Designing a minibinder against Mediator subunit 26

The target is Mediator of RNA polymerase II transcription subunit 26 from Strongyloidea, possibly just one domain of it.

Target sequence: MPSCEDEVLSIGRKLDKIIDGSKSGENAADLLEVLSKLPITIDILTKTRIGMTINDLRKKTSDEKLAKKAKGLIKEWKNLVDKREDKKEKVGRFSVQMSVKISELSKLFKFFVASLRSYI

Starting binder, 91 residues: SPLEAILQALDAMRAILRRNGIDTSEMREARRRAEEAVRSGSPEAPRALLAYGQEVQRKAGPLFAITDDTYESEEENEEALEELARELRRQ

Structure prediction before any mutation:
Amino acid sequence: MPSCEDEVLSIGRKLDKIIDGSKSGENAADLLEVLSKLPITIDILTKTRIGMTINDLRKKTSDEKLAKKAKGLIKEWKNLVDKREDKKEKVGRFSVQMSVKISELSKLFKFFVASLRSYI
Amino acid sequence: SPLEAILQALDAMRAILRRNGIDTSEMREARRRAEEAVRSGSPEAPRALLAYGQEVQRKAGPLFAITDDTYESEEENEEALEELARELRRQ
Repeated sequence: MPSCEDEVLSIGRKLDKIIDGSKSGENAADLLEVLSKLPITIDILTKTRIGMTINDLRKKTSDEKLAKKAKGLIKEWKNLVDKREDKKEKVGRFSVQMSVKISELSKLFKFFVASLRSYI
Repeated sequence: SPLEAILQALDAMRAILRRNGIDTSEMREARRRAEEAVRSGSPEAPRALLAYGQEVQRKAGPLFAITDDTYESEEENEEALEELARELRRQ
């Protein structure tokens, strides 16, 4: 029986082919609709890379309705991951939001890269 | 120290991933080596920190497209890490 993860991976592969032009984009909106109804979790987003695929679709498509649907899906997932209660925890000199601020990852990653680059 | 600040940033990212139920067991060894190298003042500490950062990117990278309004691409992150790796090999 295909899992939610497997369904998301399958949709992602189809969308990747549409994005690179090797497959017709006629069904992209239907694929996004199926995707919107799946029980997406943070673990699935991490393992399947579907967020990257949807963002690529949004940026590359000339179909304004499709781009809006892709943007709406990204916003829906962002709200999902950001809805958790926040508690601050200190990790060394950093105060980080407990368990719910995945949005802090990008800032921390940028700090890591810039700081290591500056050091070497 | 700058290396301690870098380690702390990576540990903060790991903590966020763990608290959100994401498996971080695969980065345990890279974390341990980086922690030991930084504490001991090893000349290998920058390389160990880069290795730890690469493991963190593997887990966190797919989420940047969702959480970062200014997200460019995972490829750009990976290129940045590879550039750092090349610079460290020259030393």

The site is mostly helical. It includes the target's stretch from I102 to Y119 and a neighboring surface around L45, M52 and W77. None of these binders has been made or assayed, so all structures and binding effects are predictions.

Each step mutates the best design so far, called the template. Mutated positions belong to the binder, and the residues they contact belong to the target.

Step 1 changes M to Y at position 13, I to V at 16 and N to P at 77. M13 touches L105, L108 and F109, I16 touches V96, I102 and L105, and N77 meets F109. Compared with the template, the variant shows a predicted loss of affinity. Contacts largely persist, though V16 trades V96 for V100. Proline may strain the binder's fourth helix.

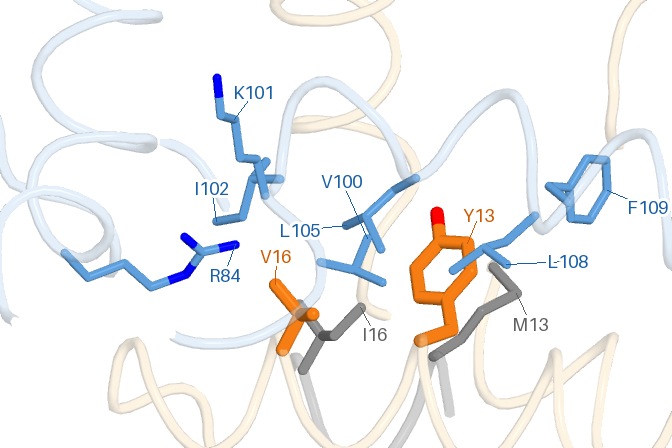
I16V and M13Y near target I102, L105 and F109, with old side chains gray, new ones orange and target residues blue. Each close-up shows one of several predicted models, with close polar atoms joined by dashes; the text counts only contacts that most of the models share.

Step 2 changes A to F at position 9, in the first helix, beside F94 and F111. Binding probably improves, and this becomes the template. F9 reaches F111, F112 and S115, so the ring likely fills aromatic surroundings that alanine cannot.

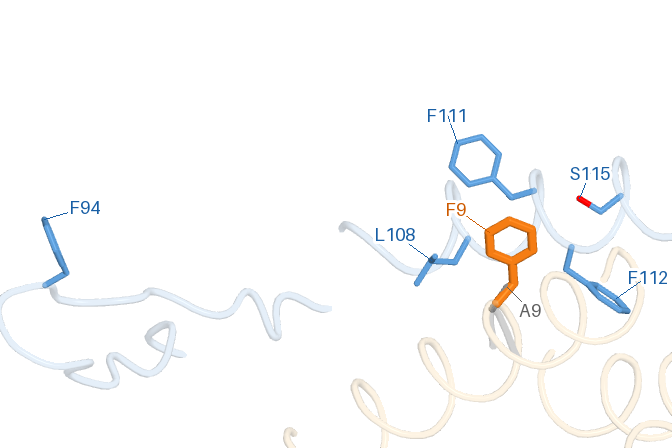
A9F with target F111, F112 and S115.

Step 3 changes F to I at position 9, P to D at 46 and L to A at 50. F9 has the partners just described, P46 rests on Y119, and L50 on L116. The model suggests that these mutations leave affinity lower. I9 still meets F111 and F112, but D46 and A50 only graze the target, plausibly thinning the hydrophobic cover.

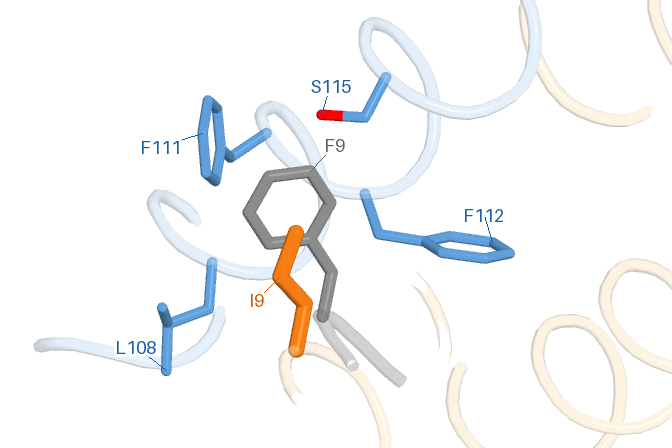
F9I with target L108, F111 and F112.

Step 4 changes T to I at position 67, which touches S103. At a glance, the prediction looks binding-neutral, and the template stays. I67 adds I102, but binder A65 loses its backbone hydrogen bond to N55, perhaps cancelling the benefit.

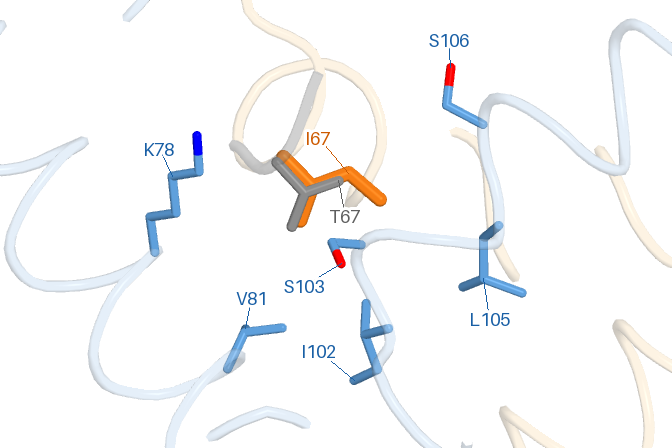
T67I with target I102 and S103.

Step 5 changes A to E at position 5, Q to F at 57 and N to Y at 77. A5 has no stable partner, while Q57 and N77 both touch F109. Relative to the template, this binder shows a computed gain in affinity, and all three mutations carry forward. E5 remains free, and both new rings meet F109. They may suit it better than amides do, although neither is tested alone.

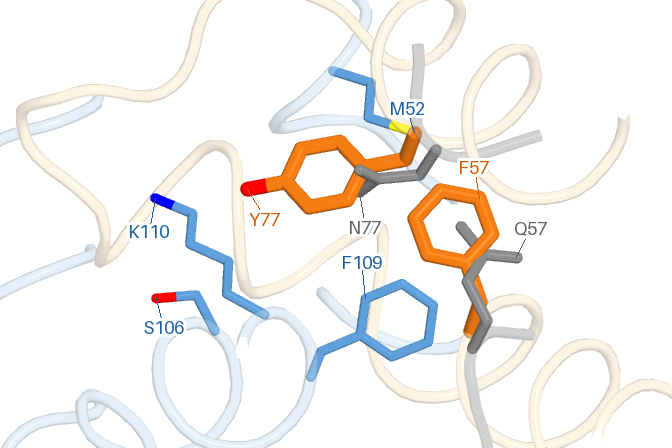
N77Y and Q57F around target F109.

Step 6 changes E to N at position 83, which forms a salt bridge with R117. Binding probably persists unchanged, and E83 stays. N83 finds no lasting contact, suggesting that the bridge contributes little.

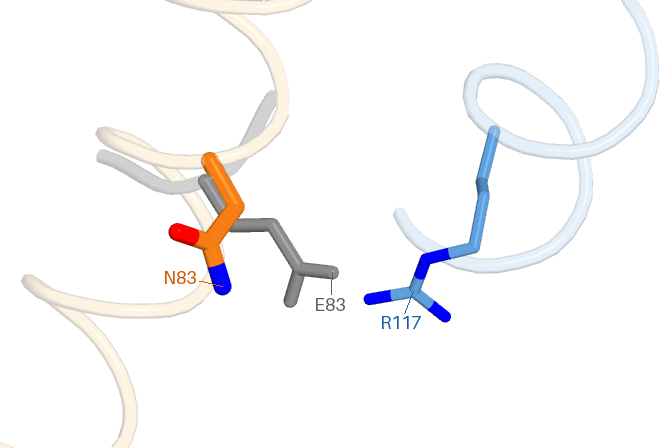
E83N near target R117.

Step 7 changes I to V at position 22, L to F at 63 and A to V at 65. I22 touches I42, L63 touches I102, and A65 meets M52 and hydrogen-bonds to N55 through its backbone. It would seem that these leave predicted affinity lower. F63 adds I42 and T46, but V22 slips off I42 and V65 lacks the hydrogen bond, so the losses may outweigh the extra packing.

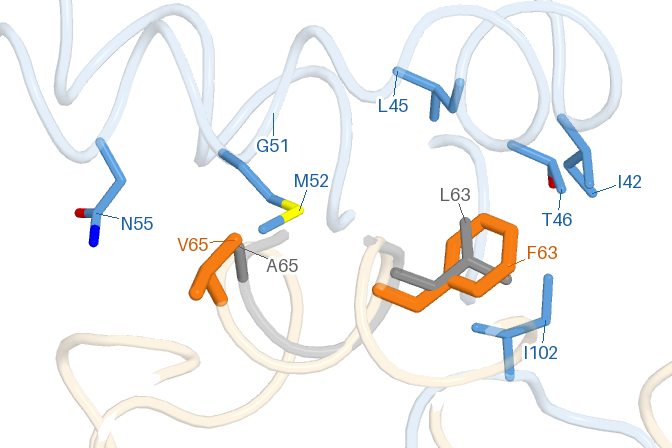
L63F and A65V among target I42, T46, M52 and N55.

Step 8 changes L to N at position 50, A to L at 65 and I to Y at 66. L50 covers L116, A65 meets M52 and N55, and I66 nestles among L45, G51, W77 and K78. The prediction is that this hurts binding badly. N50 hardly reaches L116, L65 loses M52 and the hydrogen bond, and Y66 exchanges G51 for V81. The larger pair may crowd this corner.

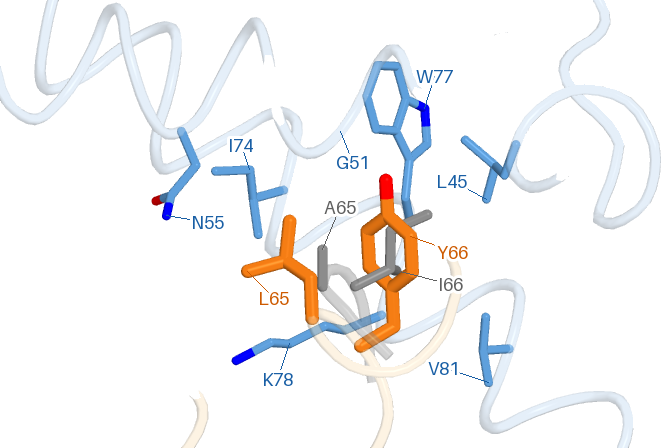
I66Y and A65L near target L45, N55 and W77.

Step 9 changes A to R at position 12, T to I at 67 and E to Y at 74. A12 grazes L108, T67 touches S103, and E74 pairs with R49 and meets M52. Against the template, the variant shows a predicted gain in affinity and replaces it. R12 lies against L108, I67 spans I102, S103 and S106, and Y74 keeps M52 without the salt bridge. Broader packing may be responsible, but I67 alone was neutral earlier, so the credit stays with the set.

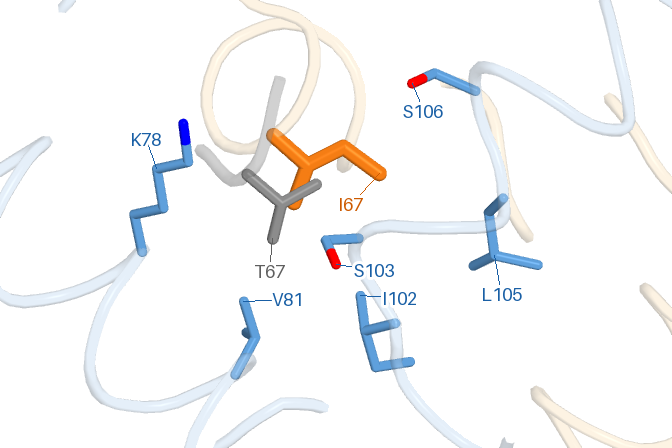
T67I with target I102, S103 and S106.

Step 10 changes L to E at position 10, Y to V at 74 and E to G at 83. These touch F112, M52 and R117, respectively. Binding probably deteriorates sharply. V74 and G83 lose their partners, while E10 sets a charge against F112. Burying that charge is likely costly, and glycine may loosen the helix.

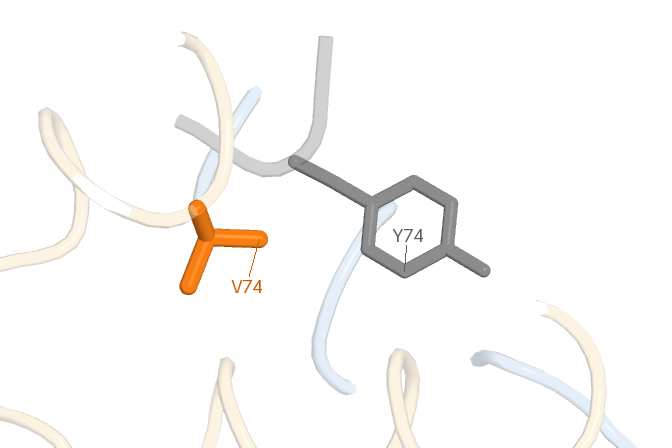
Y74V, with the old binder overlaid on the new pose and no target residue near enough to draw.

Step 11 changes M to L at position 13, R to Y at 19 and F to H at 64. M13 touches L105, L108 and F109, R19 pairs with E89 and touches V100, and F64 covers L105, S106 and F109. These appear to leave modelled affinity much lower. L13 keeps its partners, Y19 loses the bridge, and H64 retains only S106. Uncovering L105 and F109 is a plausible cause.

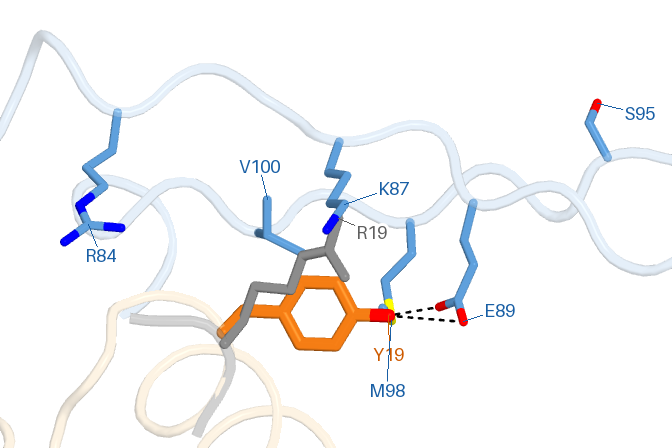
R19Y near target K87, E89 and V100.

Step 12 changes I to E at position 6, N to Q at 20 and I to L at 66. I6 touches F112, S115 and L116, N20 hydrogen-bonds to R84 and the V100 backbone, and I66 sits between L45 and K78. In brief, predicted binding suffers greatly. Q20 still bonds to both partners, while L66 loses G51 and K78. E6 gains a hydrogen bond to S115, which probably cannot repay placing a charge among hydrophobic residues.

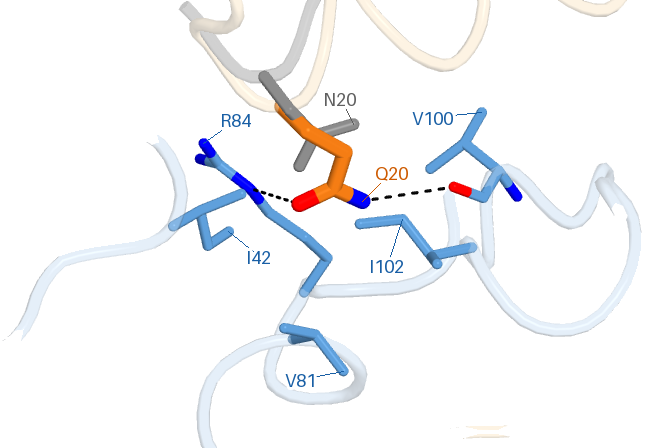
N20Q with target R84, V100 and I102.

Step 13 changes A to V at position 80, which grazes V113 and R117. The variant shows no real change in predicted affinity and is not kept. V80 settles against V113 as binder L84 leaves L116, possibly an even trade.

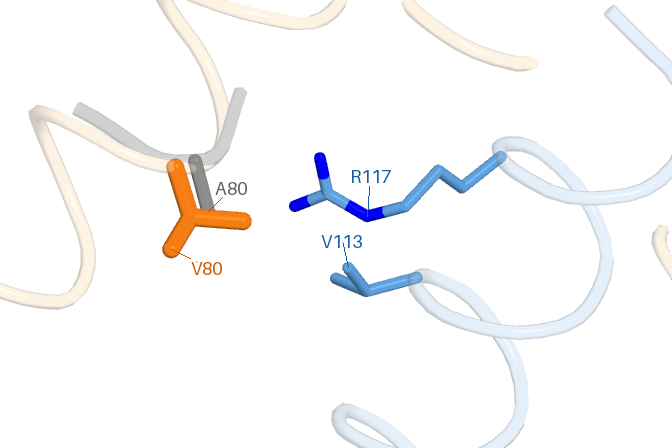
A80V near target V113 and R117.

Step 14 changes L to Q at position 10, L to E at 17 and R to K at 19. L10 touches F112, L17 touches L105, and R19 pairs with E89. Binding probably weakens. Q10 draws back from F112, E17 brings a charge to L105, and K19 lacks the bridge. Polar groups seem a poor match for these nonpolar partners.

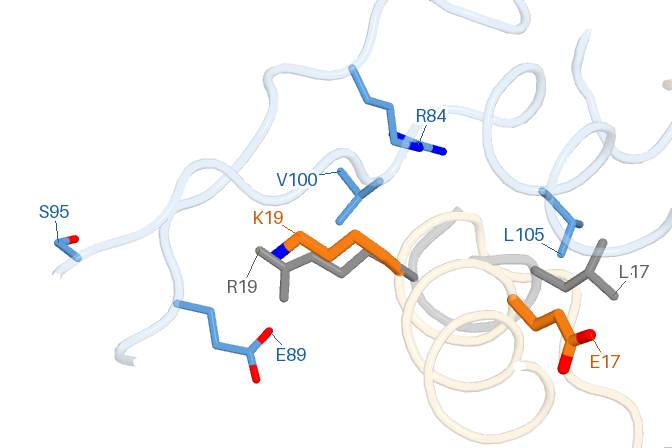
R19K and L17E near target E89, V100 and L105.

Step 15 changes L to F at position 10, against F112. This would seem to leave computed affinity far lower. F10 still touches F112, but binder I67 and D68 lose S106, and D68 loses its bridge to K110. The ring may be too bulky, shifting the binder enough to disturb distant contacts.

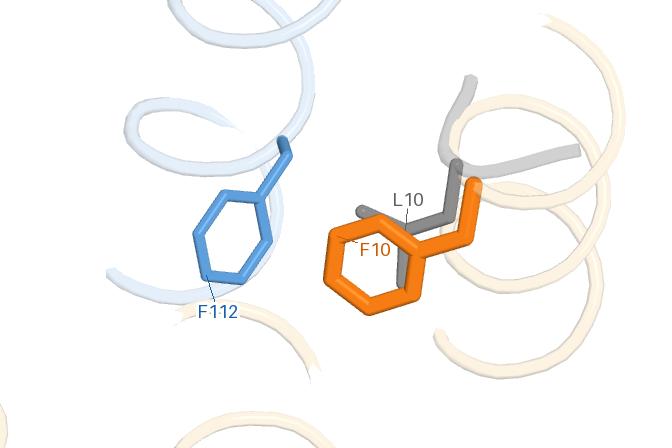
L10F beside target F112.

Step 16 changes R to I at position 12, G to Y at 53 and F to E at 64. R12 touches L108, G53 grazes F109 and F112, and F64 covers L105, S106 and F109. The modelled effect on binding is severely harmful. The binder cannot be placed reliably, so new contacts are unknown. Crowding at 53 or charge at 64 could be responsible.

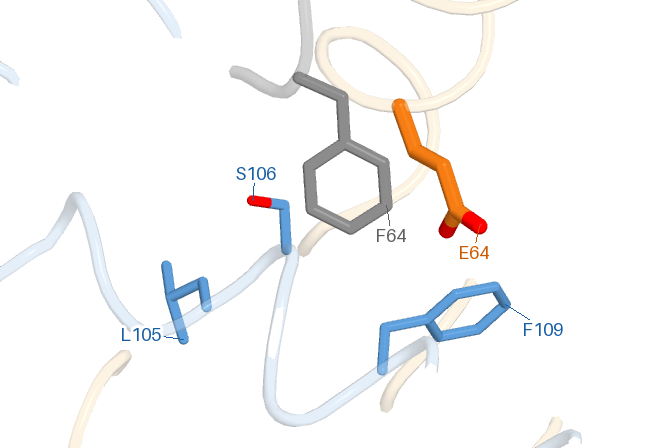
F64E near target L105, S106 and F109, with the variant overlaid on the earlier pose.

Step 17 changes L to V at position 10, N to Q at 20 and I to V at 67. L10 touches F112, N20 bonds to R84 and V100, and I67 spans I102, S103 and S106. Compared with the template, predicted affinity is about the same, and nothing carries forward. V10 keeps F112, Q20 loses R84, and V67 loses S106. These conservative swaps apparently preserve the packing that matters.

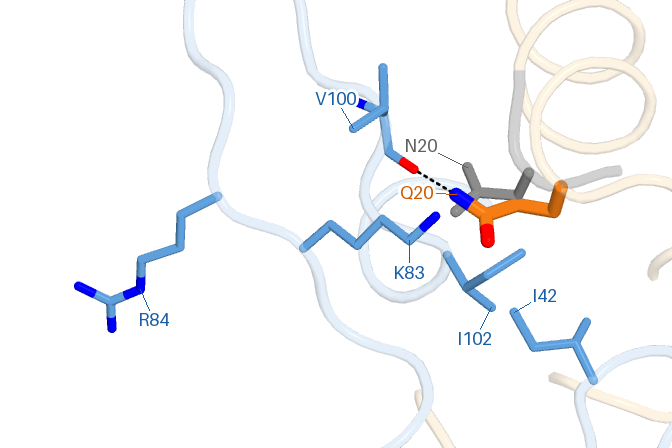
N20Q near target I42, R84 and V100.

Step 18 changes Y to R at position 74, which rests on M52. Binding probably deteriorates. R74 keeps M52 but approaches R49, where like charges likely repel.

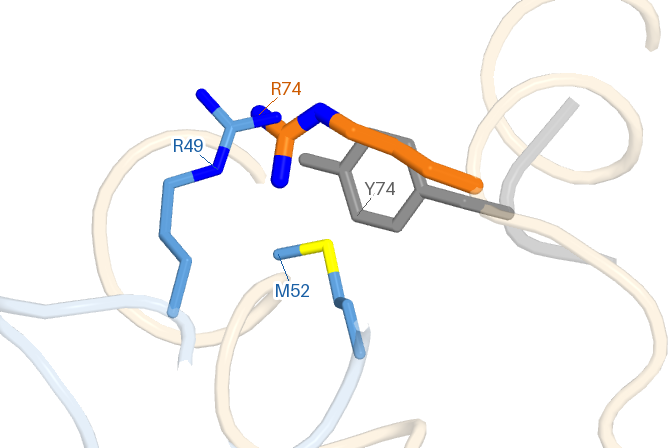
Y74R with target R49 and M52.

Step 19 changes L to I at position 49, which brushes F112. It appears to leave predicted affinity where it was, and L49 stays. I49 touches F112 more fully while binder N20 loses its bond to R84, with no evident net benefit.

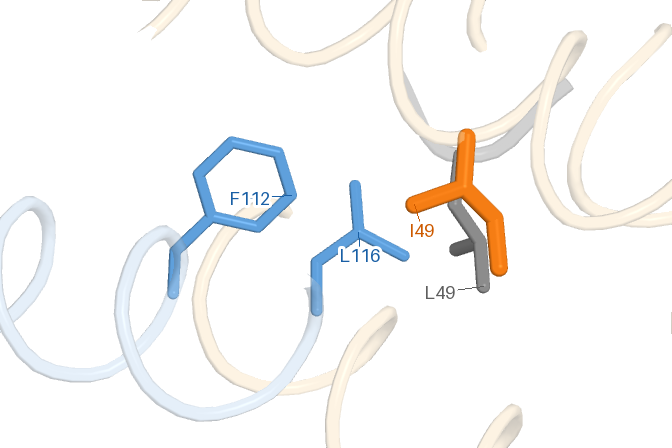
L49I near target F112 and L116.

The best design is the template from step 9, predicted to bind far better than the start, with a confidently modelled interface. It carries A5E, A9F, A12R, Q57F, T67I, E74Y and N77Y.

Final binder: SPLEEILQFLDRMRAILRRNGIDTSEMREARRRAEEAVRSGSPEAPRALLAYGQEVFRKAGPLFAIIDDTYESYEEYEEALEELARELRRQ

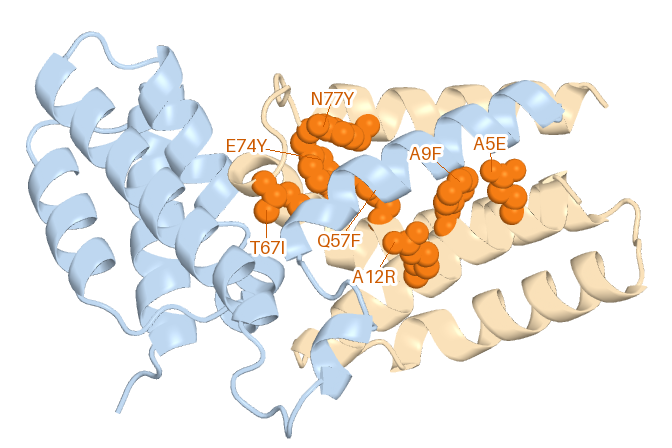
The final complex, target pale blue and binder pale orange, with side chains that differ from the start as orange spheres.

The predictions favor hydrophobic cover along the target's L105, L108, F109, F111, F112 and L116. On the binder, that means phenylalanine at 9, aromatics at 57, 64 and 77, a modest aliphatic residue at 10, and nonpolar side chains at 6, 13, 17 and 50. Near the target's M52 and W77, they favor keeping binder A65 and I66, with Y74 on M52. Many of these preferences rest on grouped mutations and remain tentative.

The predictions disfavor a ring at binder position 10, a positive charge at 74 beside the target's R49, and, less certainly, polar or charged groups on the hydrophobic face. The salt bridge from binder E83 to the target's R117 appears dispensable, and an extra contact alone does not ensure better predicted binding.